# Side-chain edits in a nanobody against an MmcQ-like protein

Target, an MmcQ-like protein from Flavobacteriia: MNRDQVIHFCENLPHAEATFPFDEHTLVFKIAGKMFALLPLEKDPQMGLKFPPDLLEALRDEHPAIFHGAYMNPTHWGGVYLDGTAASGELQTWIKTSYNLVVAKLPRAQRTQYPLLP

Starting binder, a 121-residue nanobody: EVQLVESGGGLVQPGRSLTLSCAASGFISDFDYLTWYRQAPGKQRELVAFILYSLRGYADSVKGRFTISRDNAKNSIYLQMNSLRPEDTALYYCAAAKLGRTISRSNKYYWGQGTQVTVSS

Predicted structure:
Amino acid sequence: MNRDQVIHFCENLPHAEATFPFDEHTLVFKIAGKMFALLPLEKDPQMGLKFPPDLLEALRDEHPAIFHGAYMNPTHWGGVYLDGTAASGELQTWIKTSYNLVVAKLPRAQRTQYPLLP
Amino acid sequence: EVQLVESGGGLVQPGRSLTLSCAASGFISDFDYLTWYRQAPGKQRELVAFILYSLRGYADSVKGRFTISRDNAKNSIYLQMNSLRPEDTALYYCAAAKLGRTISRSNKYYWGQGTQVTVSS
Repeated sequence: MNRDQVIHFCENLPHAEATFPFDEHTLVFKIAGKMFALLPLEKDPQMGLKFPPDLLEALRDEHPAIFHGAYMNPTHWGGVYLDGTAASGELQTWIKTSYNLVVAKLPRAQRTQYPLLP
Repeated sequence: EVQLVESGGGLVQPGRSLTLSCAASGFISDFDYLTWYRQAPGKQRELVAFILYSLRGYADSVKGRFTISRDNAKNSIYLQMNSLRPEDTALYYCAAAKLGRTISRSNKYYWGQGTQVTVSS
């Protein structure tokens, strides 16, 4: 998936909101006010996603599409190239993982409003 | 090189509407990121509305009141501004960018000069 396709995928996730909270060059997708994807428009096609820390550590070692980006907390946030190195199914799975991590940390009263993605 | 020229600004009463136009000298269909900004005196520039590929979005301060659109046949970008308020008073300007698709391509940004919108009784 390229940048355009990723943005289209994220935009169509339930309750996803697209914002520019930092500047006009960094697109952020949020669920329930919390970031789950970050796309810098002034860099080569790439995005930041949230991962379980153990999975992220393993992916940085093993997967060529995953890199040590200058995103947020590097324990939880990893960089993903959008240059064709990852399969579309892998990218969709990682985006859904990030979304679901955010939803899982919401207060229990809010979680019923935001179903986990299959 | 592409030039952007805004028009449609003016003095209007609160609660009224204006339509801003941004005419491009080239094909706007070639651009991935189309934006309207505003800047009031002594304030930082604010992103008001955008079209990013097929995605449209707005600043919280204008949601439900402003609508961005494009007309590729007329090479124009529009900002429909409804229910105008005194705090909407600013210099409004458009921008267009072709975003890089690969490591070897950089973004190209083009800016208009701006059109003044004044909302006052």

The site combined a target helix (Arg3, Asp4, Ile7, Glu11), strand residues (Ala18, Leu27) and loops (Phe20, Glu24, His25, Leu41 to Asp44). The binder's CDR2 loop lay against the helix and strands, CDR1 and the framework met target Phe20 and Glu24, and CDR3 followed the Leu41 loop. Numbering is sequential along each chain, not by an antibody scheme.

All structures and effects described here were computed, not measured. Each mutant was built on and compared with the baseline, the best design up to that point.

## 1. Leucine 52 to tyrosine, leucine 55 to arginine

Both CDR2 leucines touched target Ile7 and Leu27; Leu52 also met target Leu41, and Leu55 target Glu11 and Ala18. Predicted binding was far weaker. No reliable binding arrangement emerged, perhaps because this largely nonpolar patch could not accommodate the added bulk or charge.

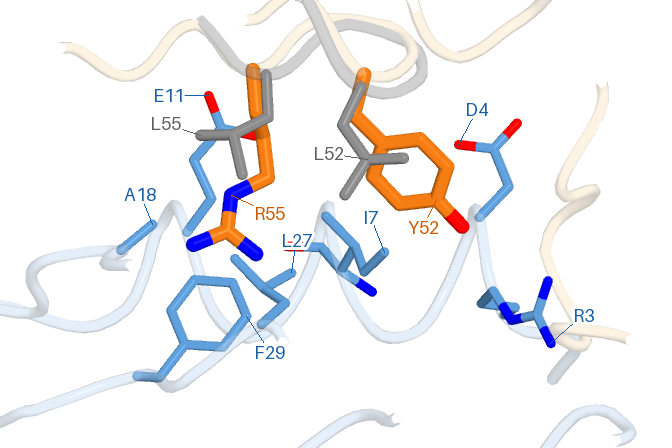
Leucine 52 to tyrosine and leucine 55 to arginine are overlaid on the baseline pose, with old side chains gray, new ones orange, and target residues including Ile7 and Leu27 blue. The close-ups each come from a single predicted structure, whose polar contacts are dashed; the text follows the consensus of the predictions, so the two can differ.

## 2. Tyrosine 53 to serine, threonine 102 to isoleucine

Tyr53 in CDR2 rested on target Arg3, Asp4 and Ile7, while Thr102 in CDR3 grazed target Asp44 and Pro45. The result was a large predicted loss, with no dependable placement of the binder. Serine was probably too small to cover the helix as the ring had.

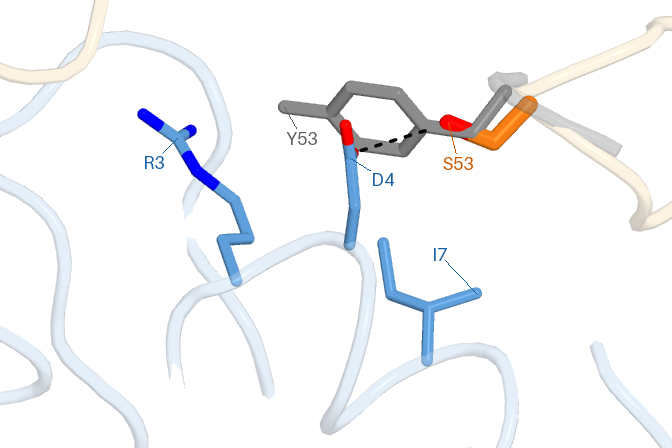
Tyrosine 53 to serine is shown beside target Arg3, Asp4 and Ile7.

## 3. Serine 54 to histidine, isoleucine 103 to arginine

In CDR2, Ser54 brushed target His8 and Glu11; in CDR3, Ile103 leaned on target Asp44. Predicted binding was about unchanged, and the baseline stayed. Arg103 met target Asp44 and Tyr81 and formed a salt bridge with Asp83, while binder Tyr109 left target His25. These changes may have cancelled, and exposed salt bridges often add little.

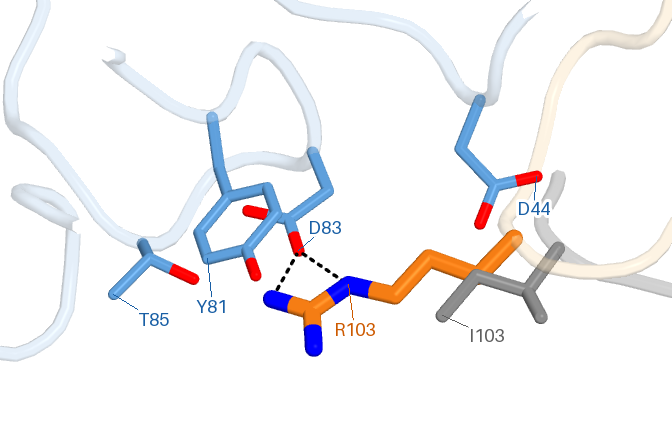
Isoleucine 103 to arginine appears with target Asp44, Tyr81 and Asp83.

## 4. Tyrosine 53 to glutamine, isoleucine 103 to tyrosine

Binder Tyr53 covered the target helix, and Ile103 touched target Asp44. Together the edits were computed to be strongly unfavorable. The complex was too uncertain to read, but flexible glutamine plausibly made a poor substitute for a flat ring.

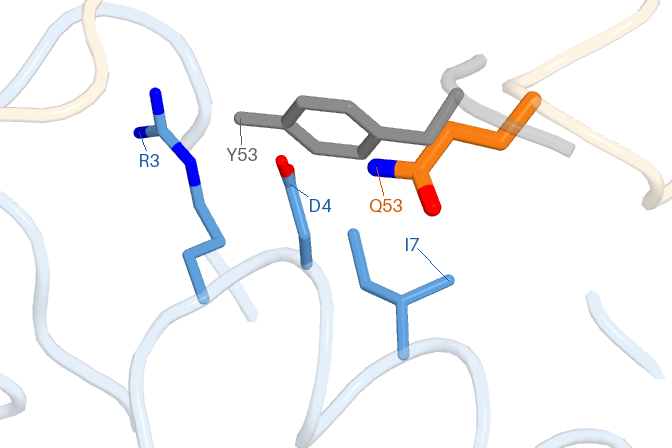
Tyrosine 53 to glutamine is drawn near target Arg3, Asp4 and Ile7.

## 5. Phenylalanine 50 to methionine, tyrosine 53 to lysine

These CDR2 rings lay against target Phe20 and the target helix, respectively. Replacing both was expected to hurt badly, and the binder found no convincing position. Losing aromatic surface at two places was a likely cause.

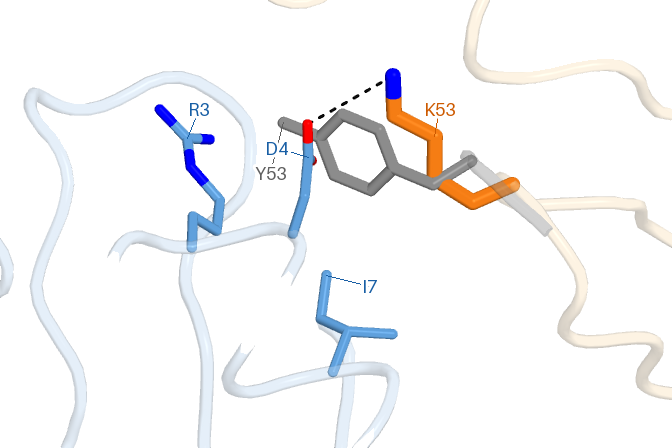
Target Arg3, Asp4 and Ile7 accompany tyrosine 53 to lysine.

## 6. Tyrosine 33 to valine, glycine 100 to alanine

Tyr33 in CDR1 touched target Phe20 and Leu41 and hydrogen-bonded to the Glu24 backbone. In CDR3, the Gly100 backbone bonded to target Arg3. Predicted binding became much weaker, without a trustworthy pose. Valine lacks tyrosine's reach and hydroxyl, though alanine might also have disturbed CDR3.

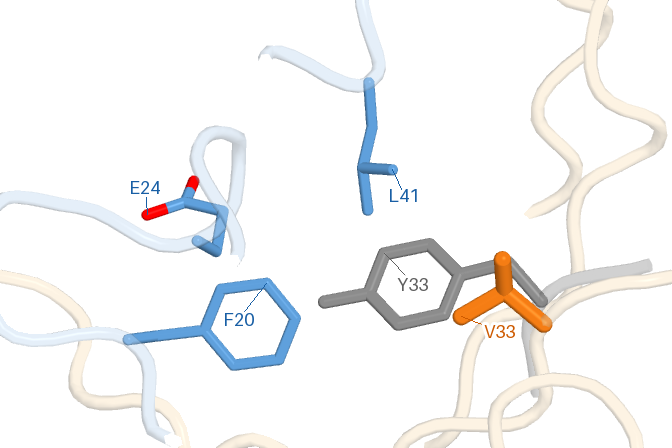
Tyrosine 33 to valine is shown with target Phe20, Glu24 and Leu41.

## 7. Glycine 100 to proline, isoleucine 103 to lysine

Binder Gly100 offered only its backbone bond to target Arg3, and Ile103 sat against target Asp44. This pair brought a predicted gain and became the baseline.

Pro100 kept the bond and added contact with target Glu42 and Lys43. Lys103 still touched target Asp44 and made a backbone hydrogen bond to it, although binder Asn107 lost its bond to the target Leu41 backbone. Proline may have filled space while stiffening the loop, but either edit could have contributed.

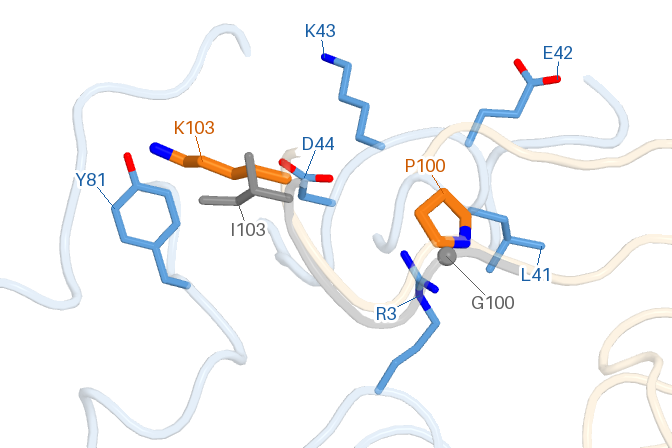
Glycine 100 to proline and isoleucine 103 to lysine appear with target Arg3, Glu42, Lys43 and Asp44.

## 8. Tyrosine 53 to arginine, leucine 99 to asparagine

Tyr53 lay on the target helix, and Leu99 in CDR3 now touched both Arg3 and Leu41 of the target. A large predicted loss followed, leaving the pose unresolved. Arginine may have been repelled by target Arg3, and polar asparagine was probably a poor partner for target Leu41.

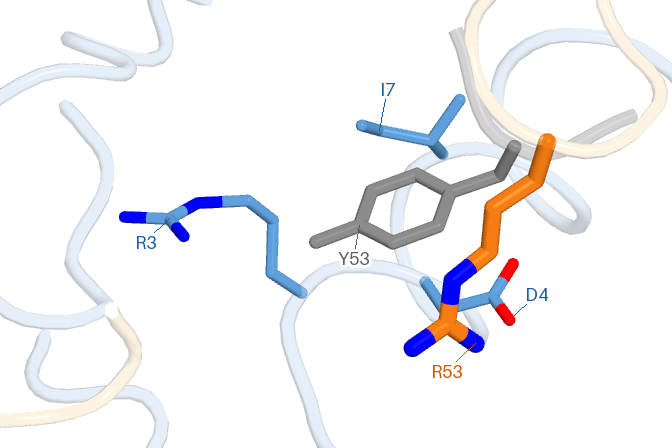
Tyrosine 53 to arginine is overlaid on the baseline pose near target Arg3, Asp4 and Ile7.

## 9. Tyrosine 33 to arginine, asparagine 107 to serine

Binder Tyr33 spanned target Phe20, Leu41 and the Glu24 backbone, while Asn107 in CDR3 rested on target Glu42. Predicted binding was stronger, and both edits were carried forward.

Arg33 gave up target Leu41 but kept the Phe20 contact and the Glu24 backbone bond. New hydrogen bonds joined binder Ser107 and Tyr109 to target Glu42, binder Tyr37 to target Glu24, and binder Ser54 to target Glu11. These bonds to acidic side chains apparently outweighed some lost packing at target Phe20, His25 and Leu27.

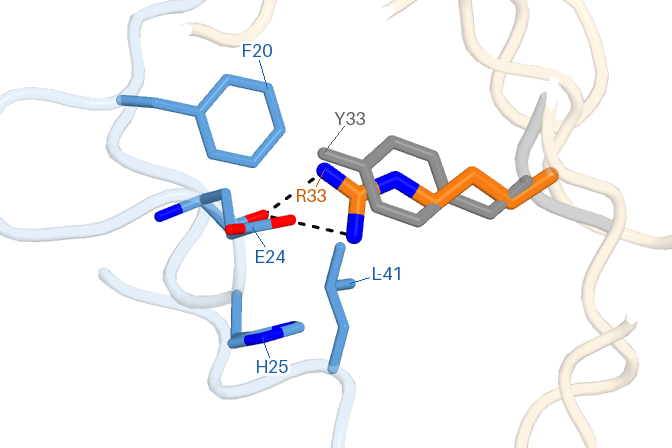
Tyrosine 33 to arginine is drawn among target Phe20, Glu24, His25 and Leu41.

## 10. Proline 100 to aspartate, serine 107 to lysine

Binder Pro100 engaged target Arg3, Glu42 and Lys43, and Ser107 bonded to target Glu42. The mutant was computed to be highly unfavorable. Asp100 held no lasting contact, and binder Lys103 stopped packing against target Asp44. Lys107 bonded to the target backbone at Leu41 and Glu42 but approached Arg3, so repulsion may have compounded the lost packing.

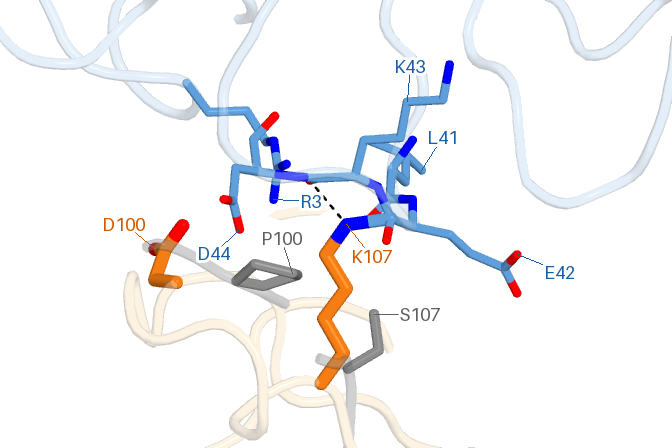
Proline 100 to aspartate and serine 107 to lysine appear with target Arg3 and Leu41 through Asp44.

## 11. Lysine 103 to glycine, arginine 105 to glutamate

In CDR3, Lys103 lay against target Asp44, which Arg105 only skimmed. The edits were expected to help, and this mutant became the baseline. Both new residues made just marginal contact with target Asp44, so the contacts did not explain the gain.

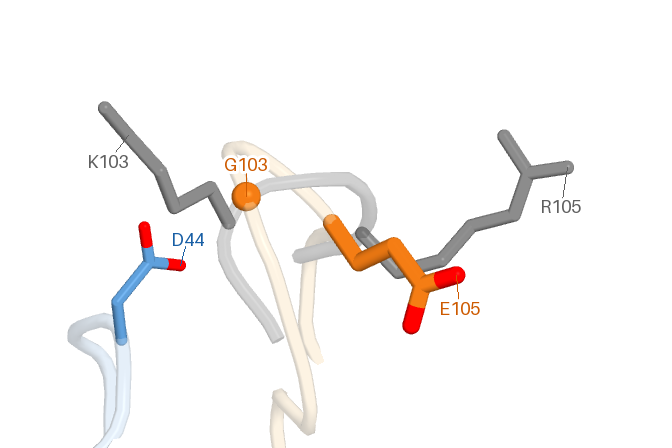
Lysine 103 to glycine and arginine 105 to glutamate are shown near target Asp44.

## 12. Arginine 33 to glutamine, tyrosine 53 to histidine

Binder Arg33 reached target Phe20 and the Glu24 backbone, while Tyr53 covered target Arg3, Asp4 and Ile7. Predicted binding was far weaker. Gln33 hardly reached the target, and His53 held only target Asp4, albeit with a hydrogen bond. Framework Tyr37 lost its bond to target Glu24, and Leu47 its packing there. Shorter side chains seemingly loosened both patches.

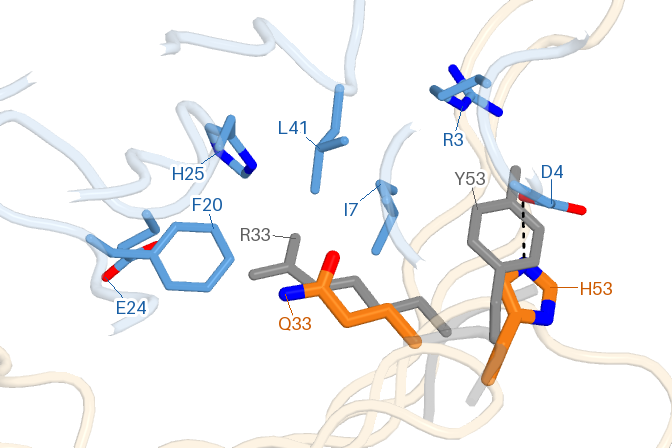
Arginine 33 to glutamine and tyrosine 53 to histidine appear with target Arg3, Asp4, Ile7, Phe20 and Glu24.

## 13. Proline 100 to glycine, glycine 103 to leucine

Binder Pro100 nestled against target Glu42 and Lys43, whereas Gly103 scarcely met target Asp44. The predicted loss was large. Gly100 kept the backbone bond to target Arg3 without proline's packing, and binder Ser107 lost its bond to target Glu42. A backbone bond from Leu103 to target Asp44 did not compensate, consistent with proline helping to seat the loop.

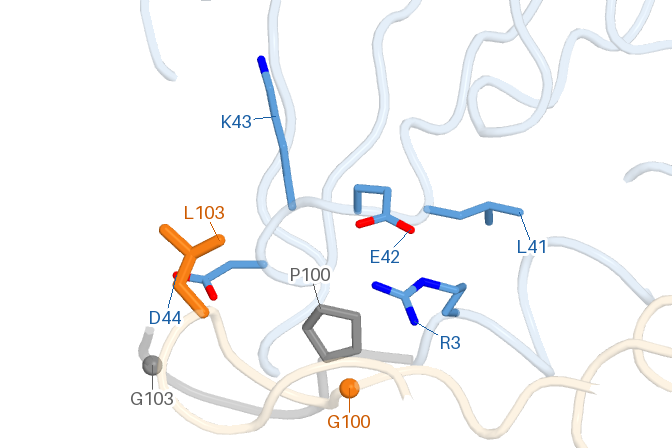
Proline 100 to glycine and glycine 103 to leucine are drawn with target Arg3, Glu42, Lys43 and Asp44.

## 14. Tyrosine 53 to threonine, serine 107 to aspartate

Tyr53 sat on the target helix, and Ser107 hydrogen-bonded to target Glu42. This combination was expected to hurt severely. Thr53 merely grazed target Asp4, as Asp107 did target Glu42, and binder Tyr109 let go of that glutamate. Reduced helix coverage and an acid facing another acid were both plausible causes.

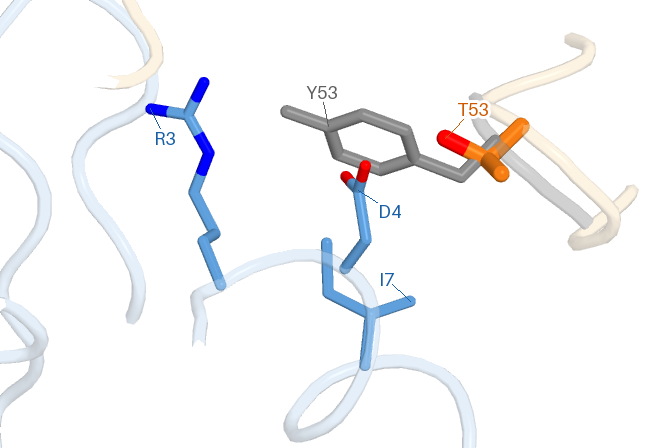
Tyrosine 53 to threonine is shown by target Arg3, Asp4 and Ile7.

## 15. Tyrosine 53 to glycine, glutamate 105 to arginine

Binder Tyr53 spanned target Arg3, Asp4 and Ile7, while Glu105 only brushed target Asp44. Much weaker binding was predicted. Neither new residue kept a stable contact, and like charges drew close: binder Asp32 to target Asp4, and binder Arg101 to target Arg3. Earlier baselines had tolerated Arg105, making the missing ring the likelier cause.

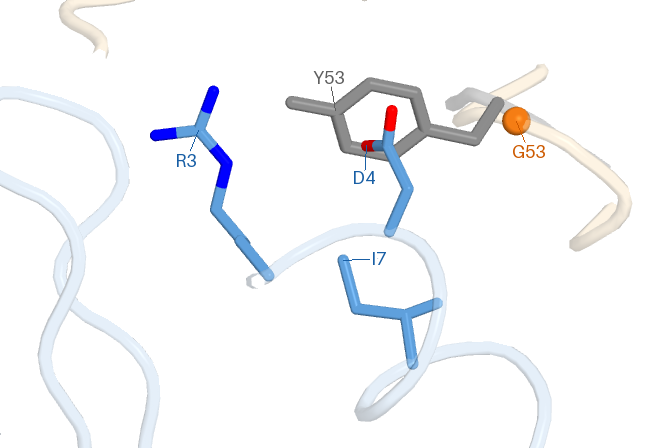
Tyrosine 53 to glycine appears alongside target Arg3, Asp4 and Ile7.

## 16. Leucine 99 to methionine, proline 100 to tyrosine

Binder Leu99 touched target Arg3 and Leu41, and Pro100 met target Arg3, Glu42 and Lys43. The edits were computed to be unfavorable. Met99 retained only target Leu41, while Tyr100 preserved proline's contacts and added target Asp44. Losing leucine's fit or proline's rigidity may have cost more than the added contacts supplied.

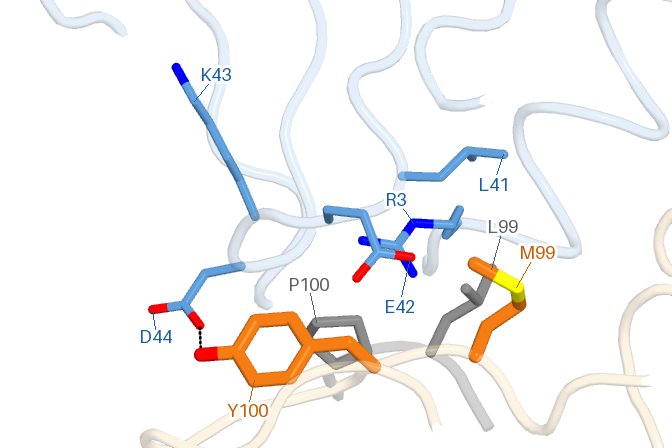
Leucine 99 to methionine and proline 100 to tyrosine are shown with target Arg3 and Leu41 through Asp44.

## 17. Arginine 33 to leucine, serine 54 to arginine

Binder Arg33 engaged target Phe20 and the Glu24 backbone, and Ser54 bonded to target Glu11. Predicted binding was weaker. Arg54 instead touched target His8 and formed a salt bridge with Asp4, while Leu33 only skimmed target Leu41 and binder Ser107 lost its bond to target Glu42. The bridge probably could not repay the lost hydrogen bonds and packing.

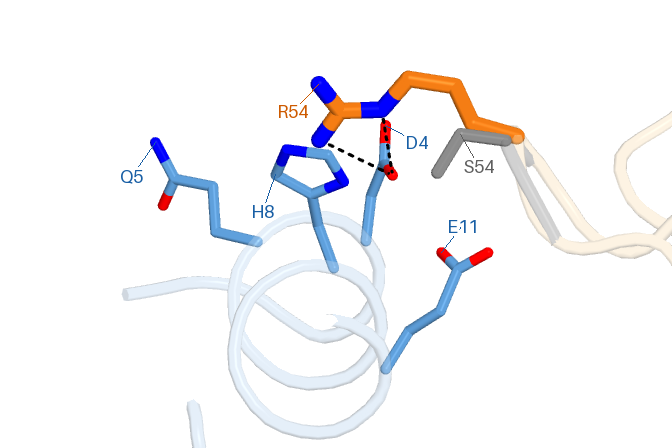
Serine 54 to arginine is drawn with target Asp4, His8 and Glu11.

## The best design

Mutant 11 was best overall, carrying Arg33, Pro100, Gly103, Glu105 and Ser107. Its predicted binding was far stronger than the start's, with moderate confidence in the modelled interface.

Final binder: EVQLVESGGGLVQPGRSLTLSCAASGFISDFDRLTWYRQAPGKQRELVAFILYSLRGYADSVKGRFTISRDNAKNSIYLQMNSLRPEDTALYYCAAAKLPRTGSESSKYYWGQGTQVTVSS

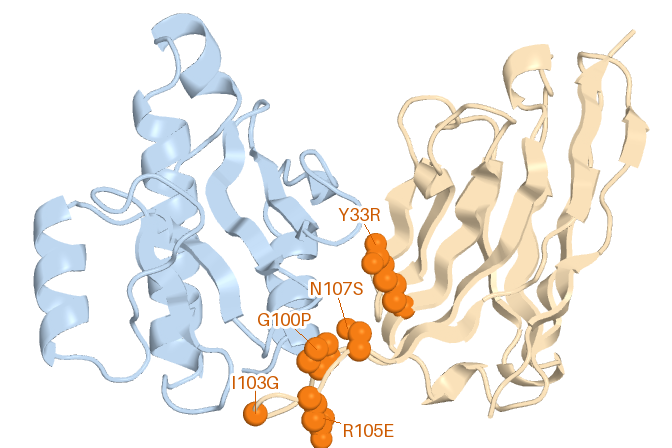
The final complex shows the target in pale blue and the binder in pale orange, with side chains that differ from the start as orange spheres.

## What this target wants from a binder

The predictions favored a large aromatic ring at binder position 53, across target Arg3, Asp4 and Ile7. Every mutant replacing Tyr53 showed a large predicted loss, although each carried a second edit. The best models also kept binder Phe50, Leu52, Leu55 and Leu99 over the target's nonpolar Ile7, Phe20, Leu27 and Leu41.

At binder position 33, they favored a long, hydrogen-bonding side chain reaching target Phe20 and the Glu24 backbone, with framework Tyr37, Arg45 and Leu47 around that glutamate. In CDR3, they favored Pro100 against target Glu42 and Lys43. Small hydroxyl-bearing residues at binder positions 54 and 107 suited target Glu11 and Glu42, while position 103 needed no side chain.

Because edits came in pairs, these preferences remain inferences. The predictions argued against shortening binder residues 33 or 53, crowding the nonpolar patch with bulk or charge, placing like charges near target Arg3 or Glu42, and trading established contacts for a peripheral salt bridge.